Mutating a minibinder against a cupin domain protein

A leucine on one of the target's β-strands lay where the binder's first strand, a loop and a helix converged. The target was an (S)-ureidoglycine aminohydrolase cupin domain-containing protein from Alphaproteobacteria, and the binder was a 75-residue miniprotein. However reasonable they look, all structures and outcomes here were computed, not measured.

Target sequence: MSAPETGLFNPNPSDNWKPVEGSPTMKTWLEFQTADKTMVTGTWHSTTGTWHSENTPYHEYIYLIAGAIELTADGGETVSVKAGDAFMVEAGFTGTWKVTEPVQKRFCLRLA

Starting binder sequence: EVIFEIDVSFLELDEKDDSPNIVVYIVSQFMGGDEKRAKKVLMKVKKQPGKTFYKDVNGQEVEFTNEGESVTVEA

Predicted structure:
Amino acid sequence: MSAPETGLFNPNPSDNWKPVEGSPTMKTWLEFQTADKTMVTGTWHSTTGTWHSENTPYHEYIYLIAGAIELTADGGETVSVKAGDAFMVEAGFTGTWKVTEPVQKRFCLRLA
Amino acid sequence: EVIFEIDVSFLELDEKDDSPNIVVYIVSQFMGGDEKRAKKVLMKVKKQPGKTFYKDVNGQEVEFTNEGESVTVEA
């Protein structure tokens, strides 16, 4: 895990998540961490707008409590998800998260 | 605006422990990906109630607030 972190020490990863459309805001609660410290669960809220996330080092399992998102891998296809959906975003995902209705998601992140 | 709220129980950190830690990784993203710095900052912030300010590699301010049971990171 630590060795790939040189790739994660990106000189411009200003928060992994950059607003790229509109003026979205987000808040994250980190609510549980496993004893080996590689996995965390929590809650994320976002207002409408579009975020770009870049090459994260974790797999993310998501359950949407509320809202809607259009997920587009850079150079790839768009997948729409909405409240009630559960899905995985695998480590390395680089793409946009277009929040079309204000989102509340539950997540689990595990370092890959 | 990006805000993270972290339960202080996740901040039982050891400077000598180089094991992967996803909380330290997440905080490092406010600090140019510097996990060693992120760990040191978190250890300091945990000890002192109130606000602490740092600059990222681009000169942008990152604010840490120790609220007792949690630490909030805001950028």

The binder's first strand paired with the target backbone at M26, T28 and that leucine, L30. Binder F10 lay across target L30 to Q33, while the first helix presented I22, V23, Y25, I26 and Q29. Each candidate was made by mutating the incumbent, the best binder so far, and was compared with it.

G32I came out far behind in the prediction. The binder's loop glycine had only grazed target F9 and N10, and with isoleucine no reliable complex emerged. Glycine fits tight spaces and adopts backbone angles that other residues resist, and either property may have mattered here.

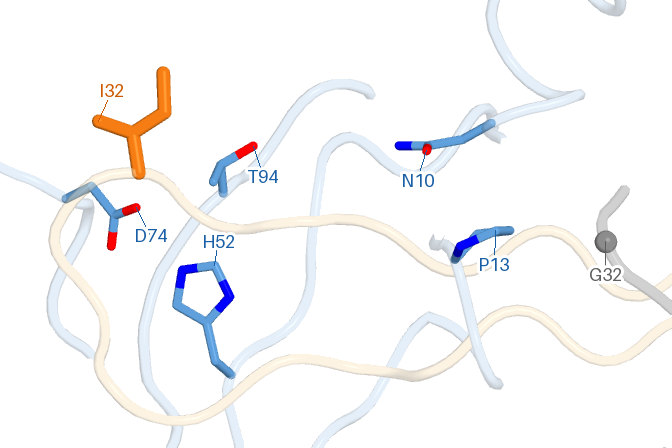
G32I overlaid on the incumbent's pose near target N10 and P13, with the old residue in gray, the new one in orange and target residues in blue. Here and below, any dashes link polar atoms that lie close in one sampled model; some don't hold up in repeat predictions, and the text doesn't count them.

V23F was much less likely to bind, by the model. The valine in the binder's first helix had rested against target Q33, whereas the phenylalanine variant could not be placed with confidence. The ring was probably too large for the space between helix and target.

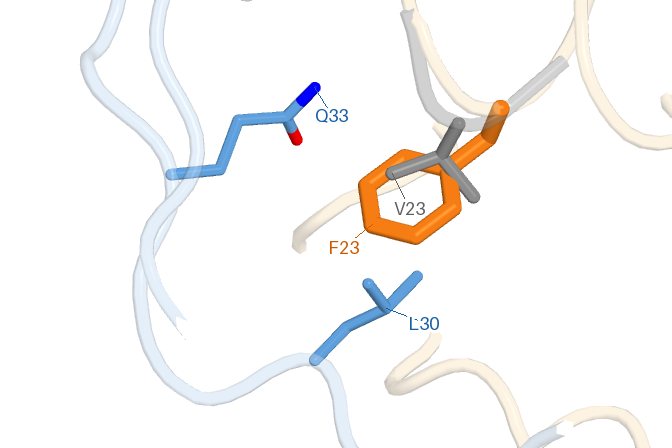
V23F beside target L30 and Q33.

The pair E12D/G32A was predicted to be strongly deleterious. Binder E12 had made a backbone hydrogen bond to target K37, and G32 had lain at the edge of target F9 and N10, but the candidate had no dependable binding mode. This fitted a need for glycine, although the shorter acid could also have contributed.

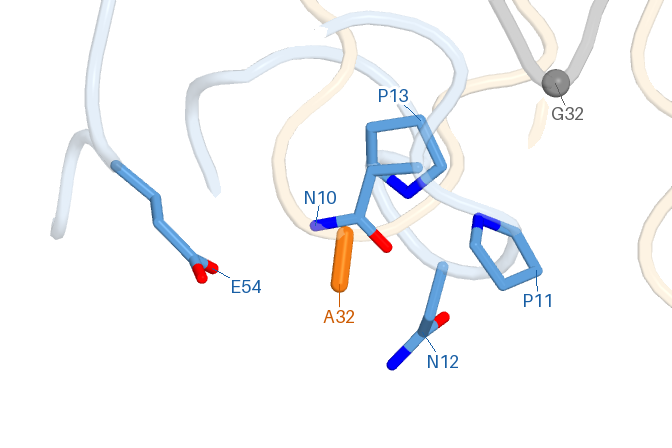
G32A superimposed on the incumbent's pose, with target N10, P11, N12 and P13.

For Q29S, the prediction was severe harm. The binder's glutamine had reached from the helix to target D15 and N16, and with serine the placement of the whole binder became uncertain. Serine may have been too short to reach that target loop, and it is also a poorer helix former.

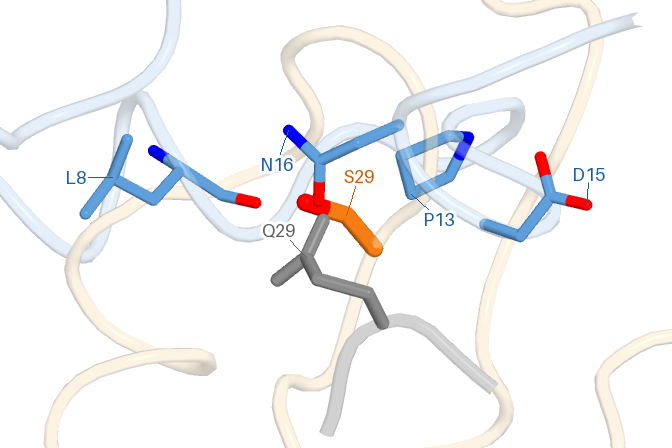
Q29S set on the incumbent's pose near target P13, D15 and N16.

G32Y/E35K fell far behind in the prediction and yielded no trustworthy complex. It put a large ring where glycine had skimmed target F9 and N10, and reversed a charge in the binder's second helix, where E35 had no lasting target contact. The effects could not be separated, but loss of the glycine was again a plausible cause.

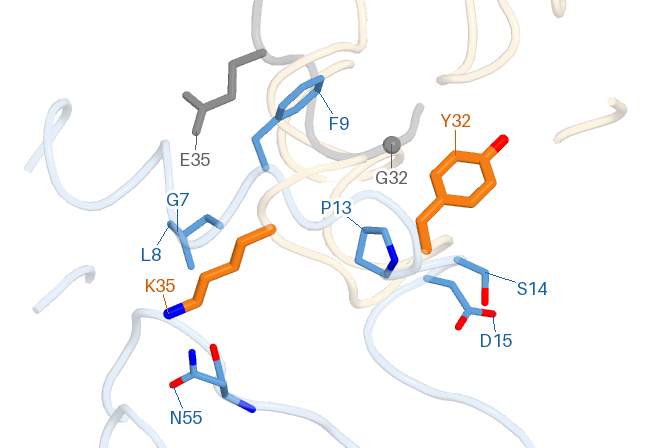
G32Y/E35K overlaid on the incumbent's pose, with target F9, P13, S14 and D15.

E5D/D34A made binding much less likely, by the model. Binder E5 had paired with the backbone of target T28 and L30, and had both leaned on and hydrogen bonded to target W29. Binder D34 had no regular partner on the target. The candidate gave no convincing arrangement, which might reflect aspartate's poor fit to strands, a disturbed binder loop, or both.

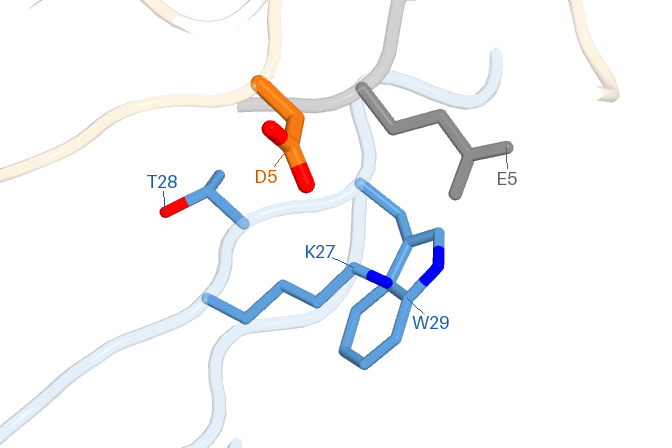
E5D placed on the incumbent's pose beside target K27, T28 and W29.

E5A was predicted to be neutral, and the starting design remained the incumbent. Alanine kept the backbone pairing and still touched target W29, though without the hydrogen bond. The binder shifted, gaining a backbone bond from D7 to target L30 while losing the contacts of E1 with target T25 and Q29 with target D15. The bond to the tryptophan therefore seemed dispensable.

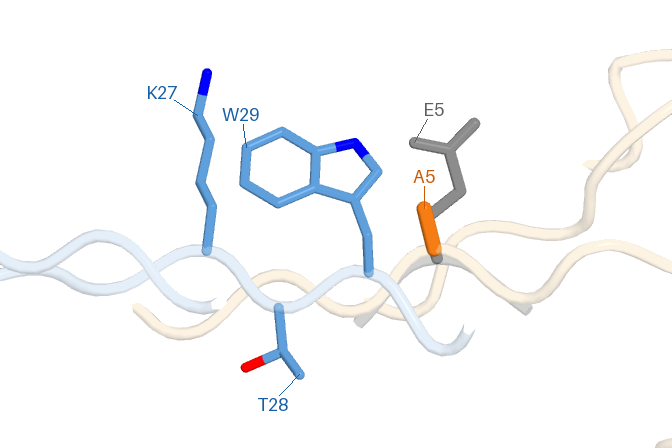
E5A against target K27, T28 and W29.

F4V came out far ahead in the prediction and became the incumbent. Phenylalanine had touched target T28, while valine met both T28 and L30. The binder settled differently, with its E5 forming a salt bridge to target K27 and its A75 reaching target P13. A compact, β-branched residue suits a strand and probably let the paired strands fit together better.

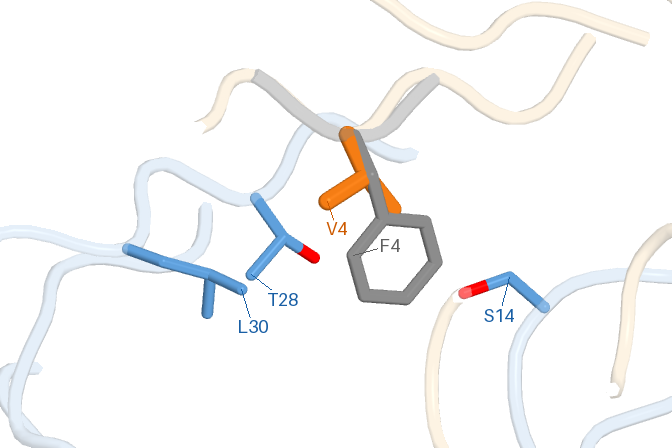
F4V with target S14, T28 and L30.

I3E was predicted to be harmless but no help, and was not kept. Glutamate preserved the backbone bonds to target M26 and T28 and the contact with target K27, to which it added a salt bridge. Binder Q29 also gained a hydrogen bond to the backbone of target N16. The new charge pair may only have offset the loss of a good strand former.

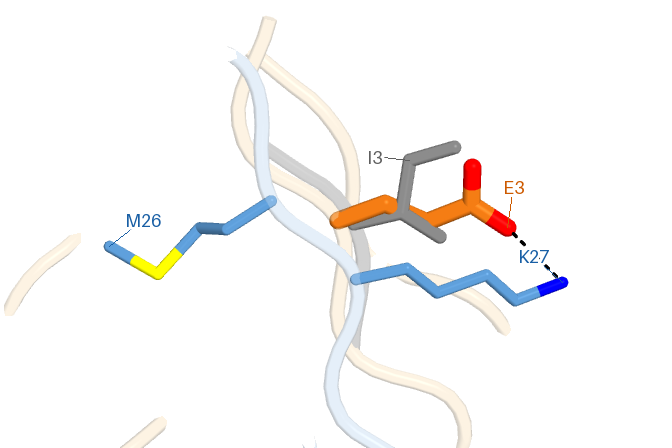
I3E next to target M26 and K27.

With A75F, the model made binding much less likely. The binder's terminal alanine had sat against target P13, but phenylalanine found no stable contact with the target. The ring may have been hard to accommodate there, though one lost peripheral contact hardly explained so large a drop.

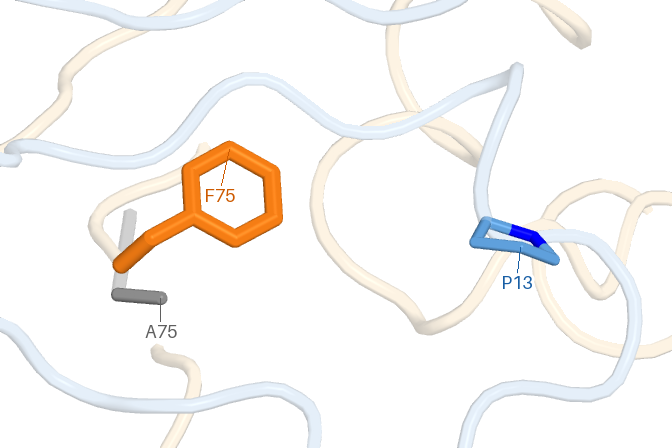
A75F and target P13.

N21W was predicted to be very harmful. Like the asparagine in this binder loop, tryptophan hydrogen bonded to target Q33 and lay against target K37. Elsewhere, however, binder V4 lost target T28 and binder V23 lost target Q33, suggesting that making room for the indole loosened other parts of the interface.

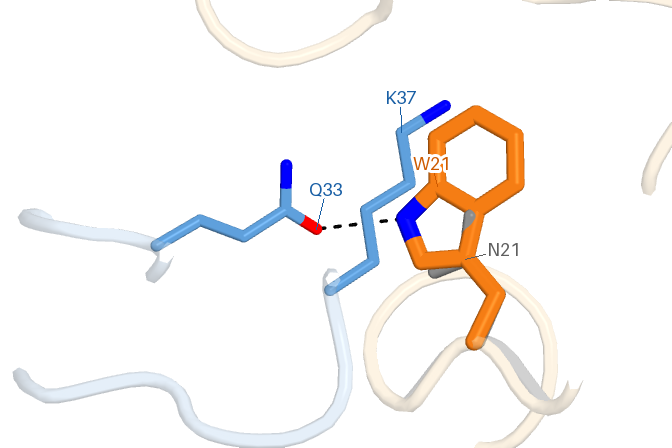
N21W beside target Q33 and K37.

V23I drew level with the incumbent in the prediction, so valine stayed. In the incumbent, that valine touched target L30 and Q33, and isoleucine also reached target V40. Meanwhile binder V4 parted from target T28, and binder F10 from target L30. The site seemed to have room for an extra methyl group, with the gain cancelled nearby.

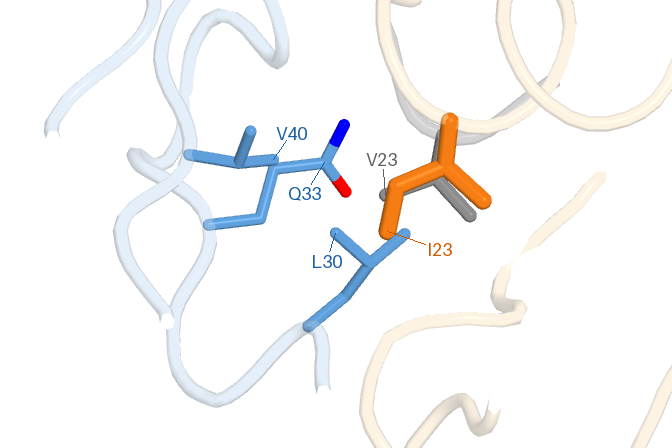
V23I among target L30, Q33 and V40.

Y25V came out behind in the prediction. The binder's tyrosine had covered target P57 and Y58 and hydrogen bonded to target N16. Valine kept only P57 of these and picked up target L111. Binder I26 gained target L109 and binder Q29 gained target P57 and Y58, while binder V23 and A75 lost target Q33 and P13, respectively. The new contacts apparently could not replace a broad ring with a polar tip.

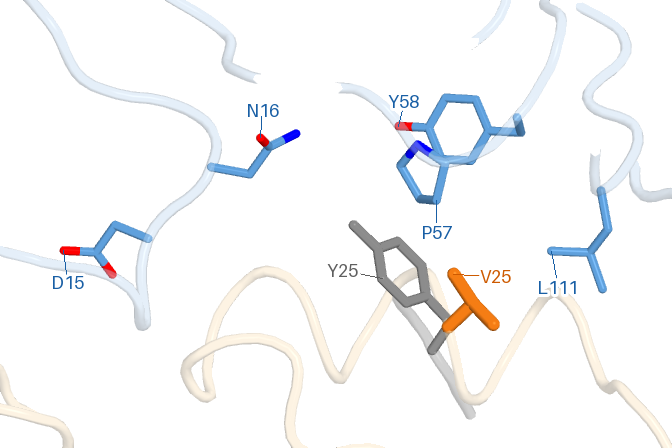
Y25V with target N16, P57, Y58 and L111.

The prediction for D7L was strongly deleterious. Aspartate had only brushed target L30, whereas leucine leaned on target E31 and the binder moved. The salt bridge from binder E5 to target K27 disappeared, as did the contacts of binder V23 with target Q33 and binder A75 with target P13. Leucine's new contact seemed to come at the cost of the wider fit.

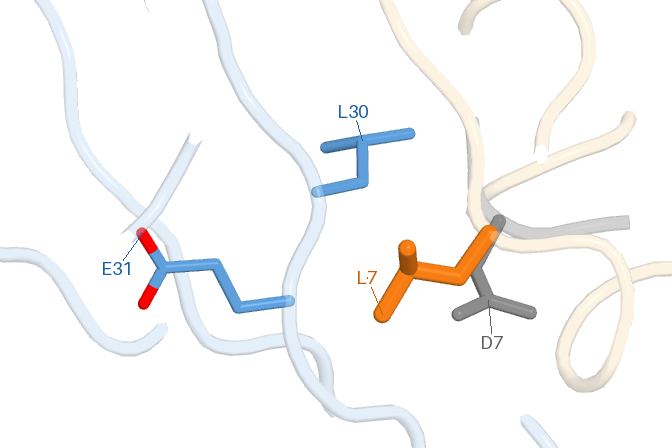
D7L near target L30 and E31.

E1S was more likely to bind, by the model, and joined F4V in the incumbent. Serine retained the backbone bond to target M26 but gave up glutamate's contact with target T25, and binder A75 left target P13. The contacts did not explain the gain, though a small, uncharged side chain may have suited the tip of the strand.

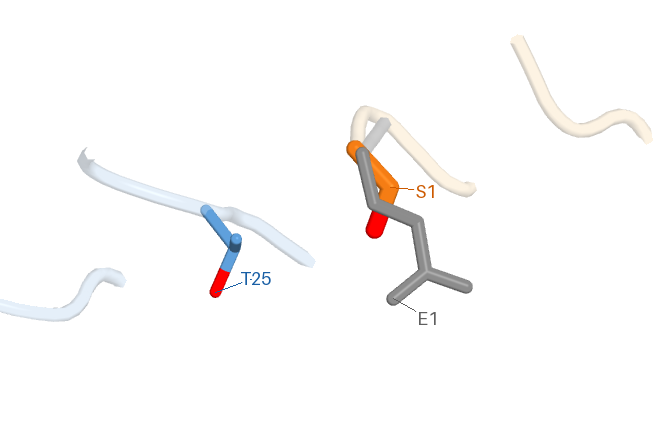
E1S beside target T25.

V2I was neutral in the prediction and was set aside. The binder's valine had nestled against target M26 and W51, and isoleucine kept both while extending to target W17. This hydrophobic patch appeared to be adequately served by the smaller residue.

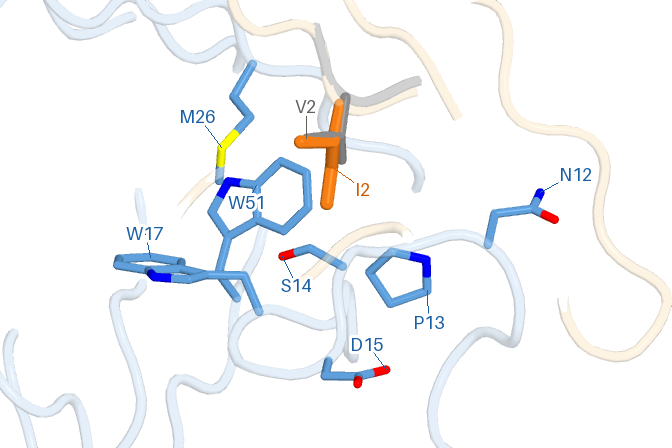
V2I with target W17, M26 and W51.

I26R was predicted to do great harm. The isoleucine in the binder's first helix had rested on target L30, and the arginine variant had no reliable docking position. A long, charged side chain was probably costly to bury against that nonpolar surface.

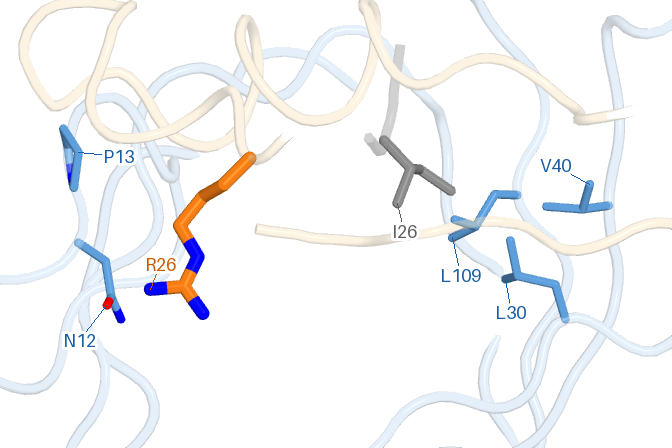
I26R superimposed on the incumbent's pose near target L30, V40 and L109.

D7P/D34N came out ahead in the prediction, and both mutations were carried forward. Proline settled against target L30, which aspartate had scarcely reached. Binder I6 also gained that leucine, while binder V23 withdrew from target L30 and Q33. Binder position 34 had no persistent target contact before or after. Proline may have stiffened the end of the strand in a useful shape, but neither mutation was tried alone, so neither could take the credit.

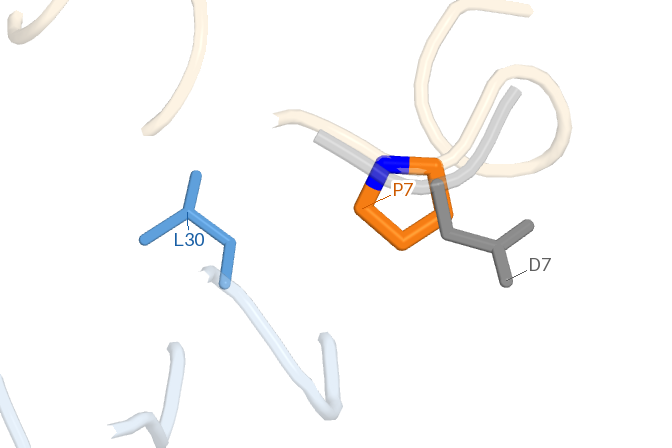
D7P against target L30.

The best design overall was E1S/F4V/D7P/D34N, which was far more likely to bind than the starting design, by the model, and had a confidently predicted interface.

Final binder sequence: SVIVEIPVSFLELDEKDDSPNIVVYIVSQFMGGNEKRAKKVLMKVKKQPGKTFYKDVNGQEVEFTNEGESVTVEA

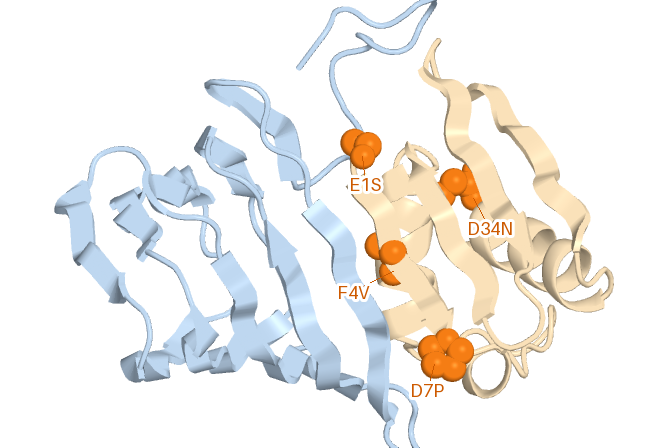
The final complex, with the target in pale blue, the binder in pale orange and the side chains of E1S/F4V/D7P/D34N as orange spheres.

Taken together, the predictions favored a binder strand paired with target M26, T28 and L30 and carrying compact side chains: serine at position 1, valine or isoleucine at 2 against target M26 and W51, and valine at 4. Binder positions 3 and 5 accepted either glutamate or the nonpolar residue tried, with backbone pairing intact. Target L30 was best surrounded by nonpolar binder residues, namely V4, I6, P7, F10 and I26, with the proline tested only alongside N34.

On the binder's helix, the favored design kept I22 against target T38, M39, V40, L109 and L111, although that position was never varied. The predictions preferred tyrosine at 25 for target N16, P57 and Y58, glutamine at 29 to reach target N16, and glycine at 32 in the following loop. They disfavored large rings at binder positions 4, 21, 23 and 75, leucine at 7, arginine at 26, and the shorter side chains tried at 25 and 29. An added contact was not enough in itself, and the predictions favored side chains that fitted without unsettling the rest of the interface.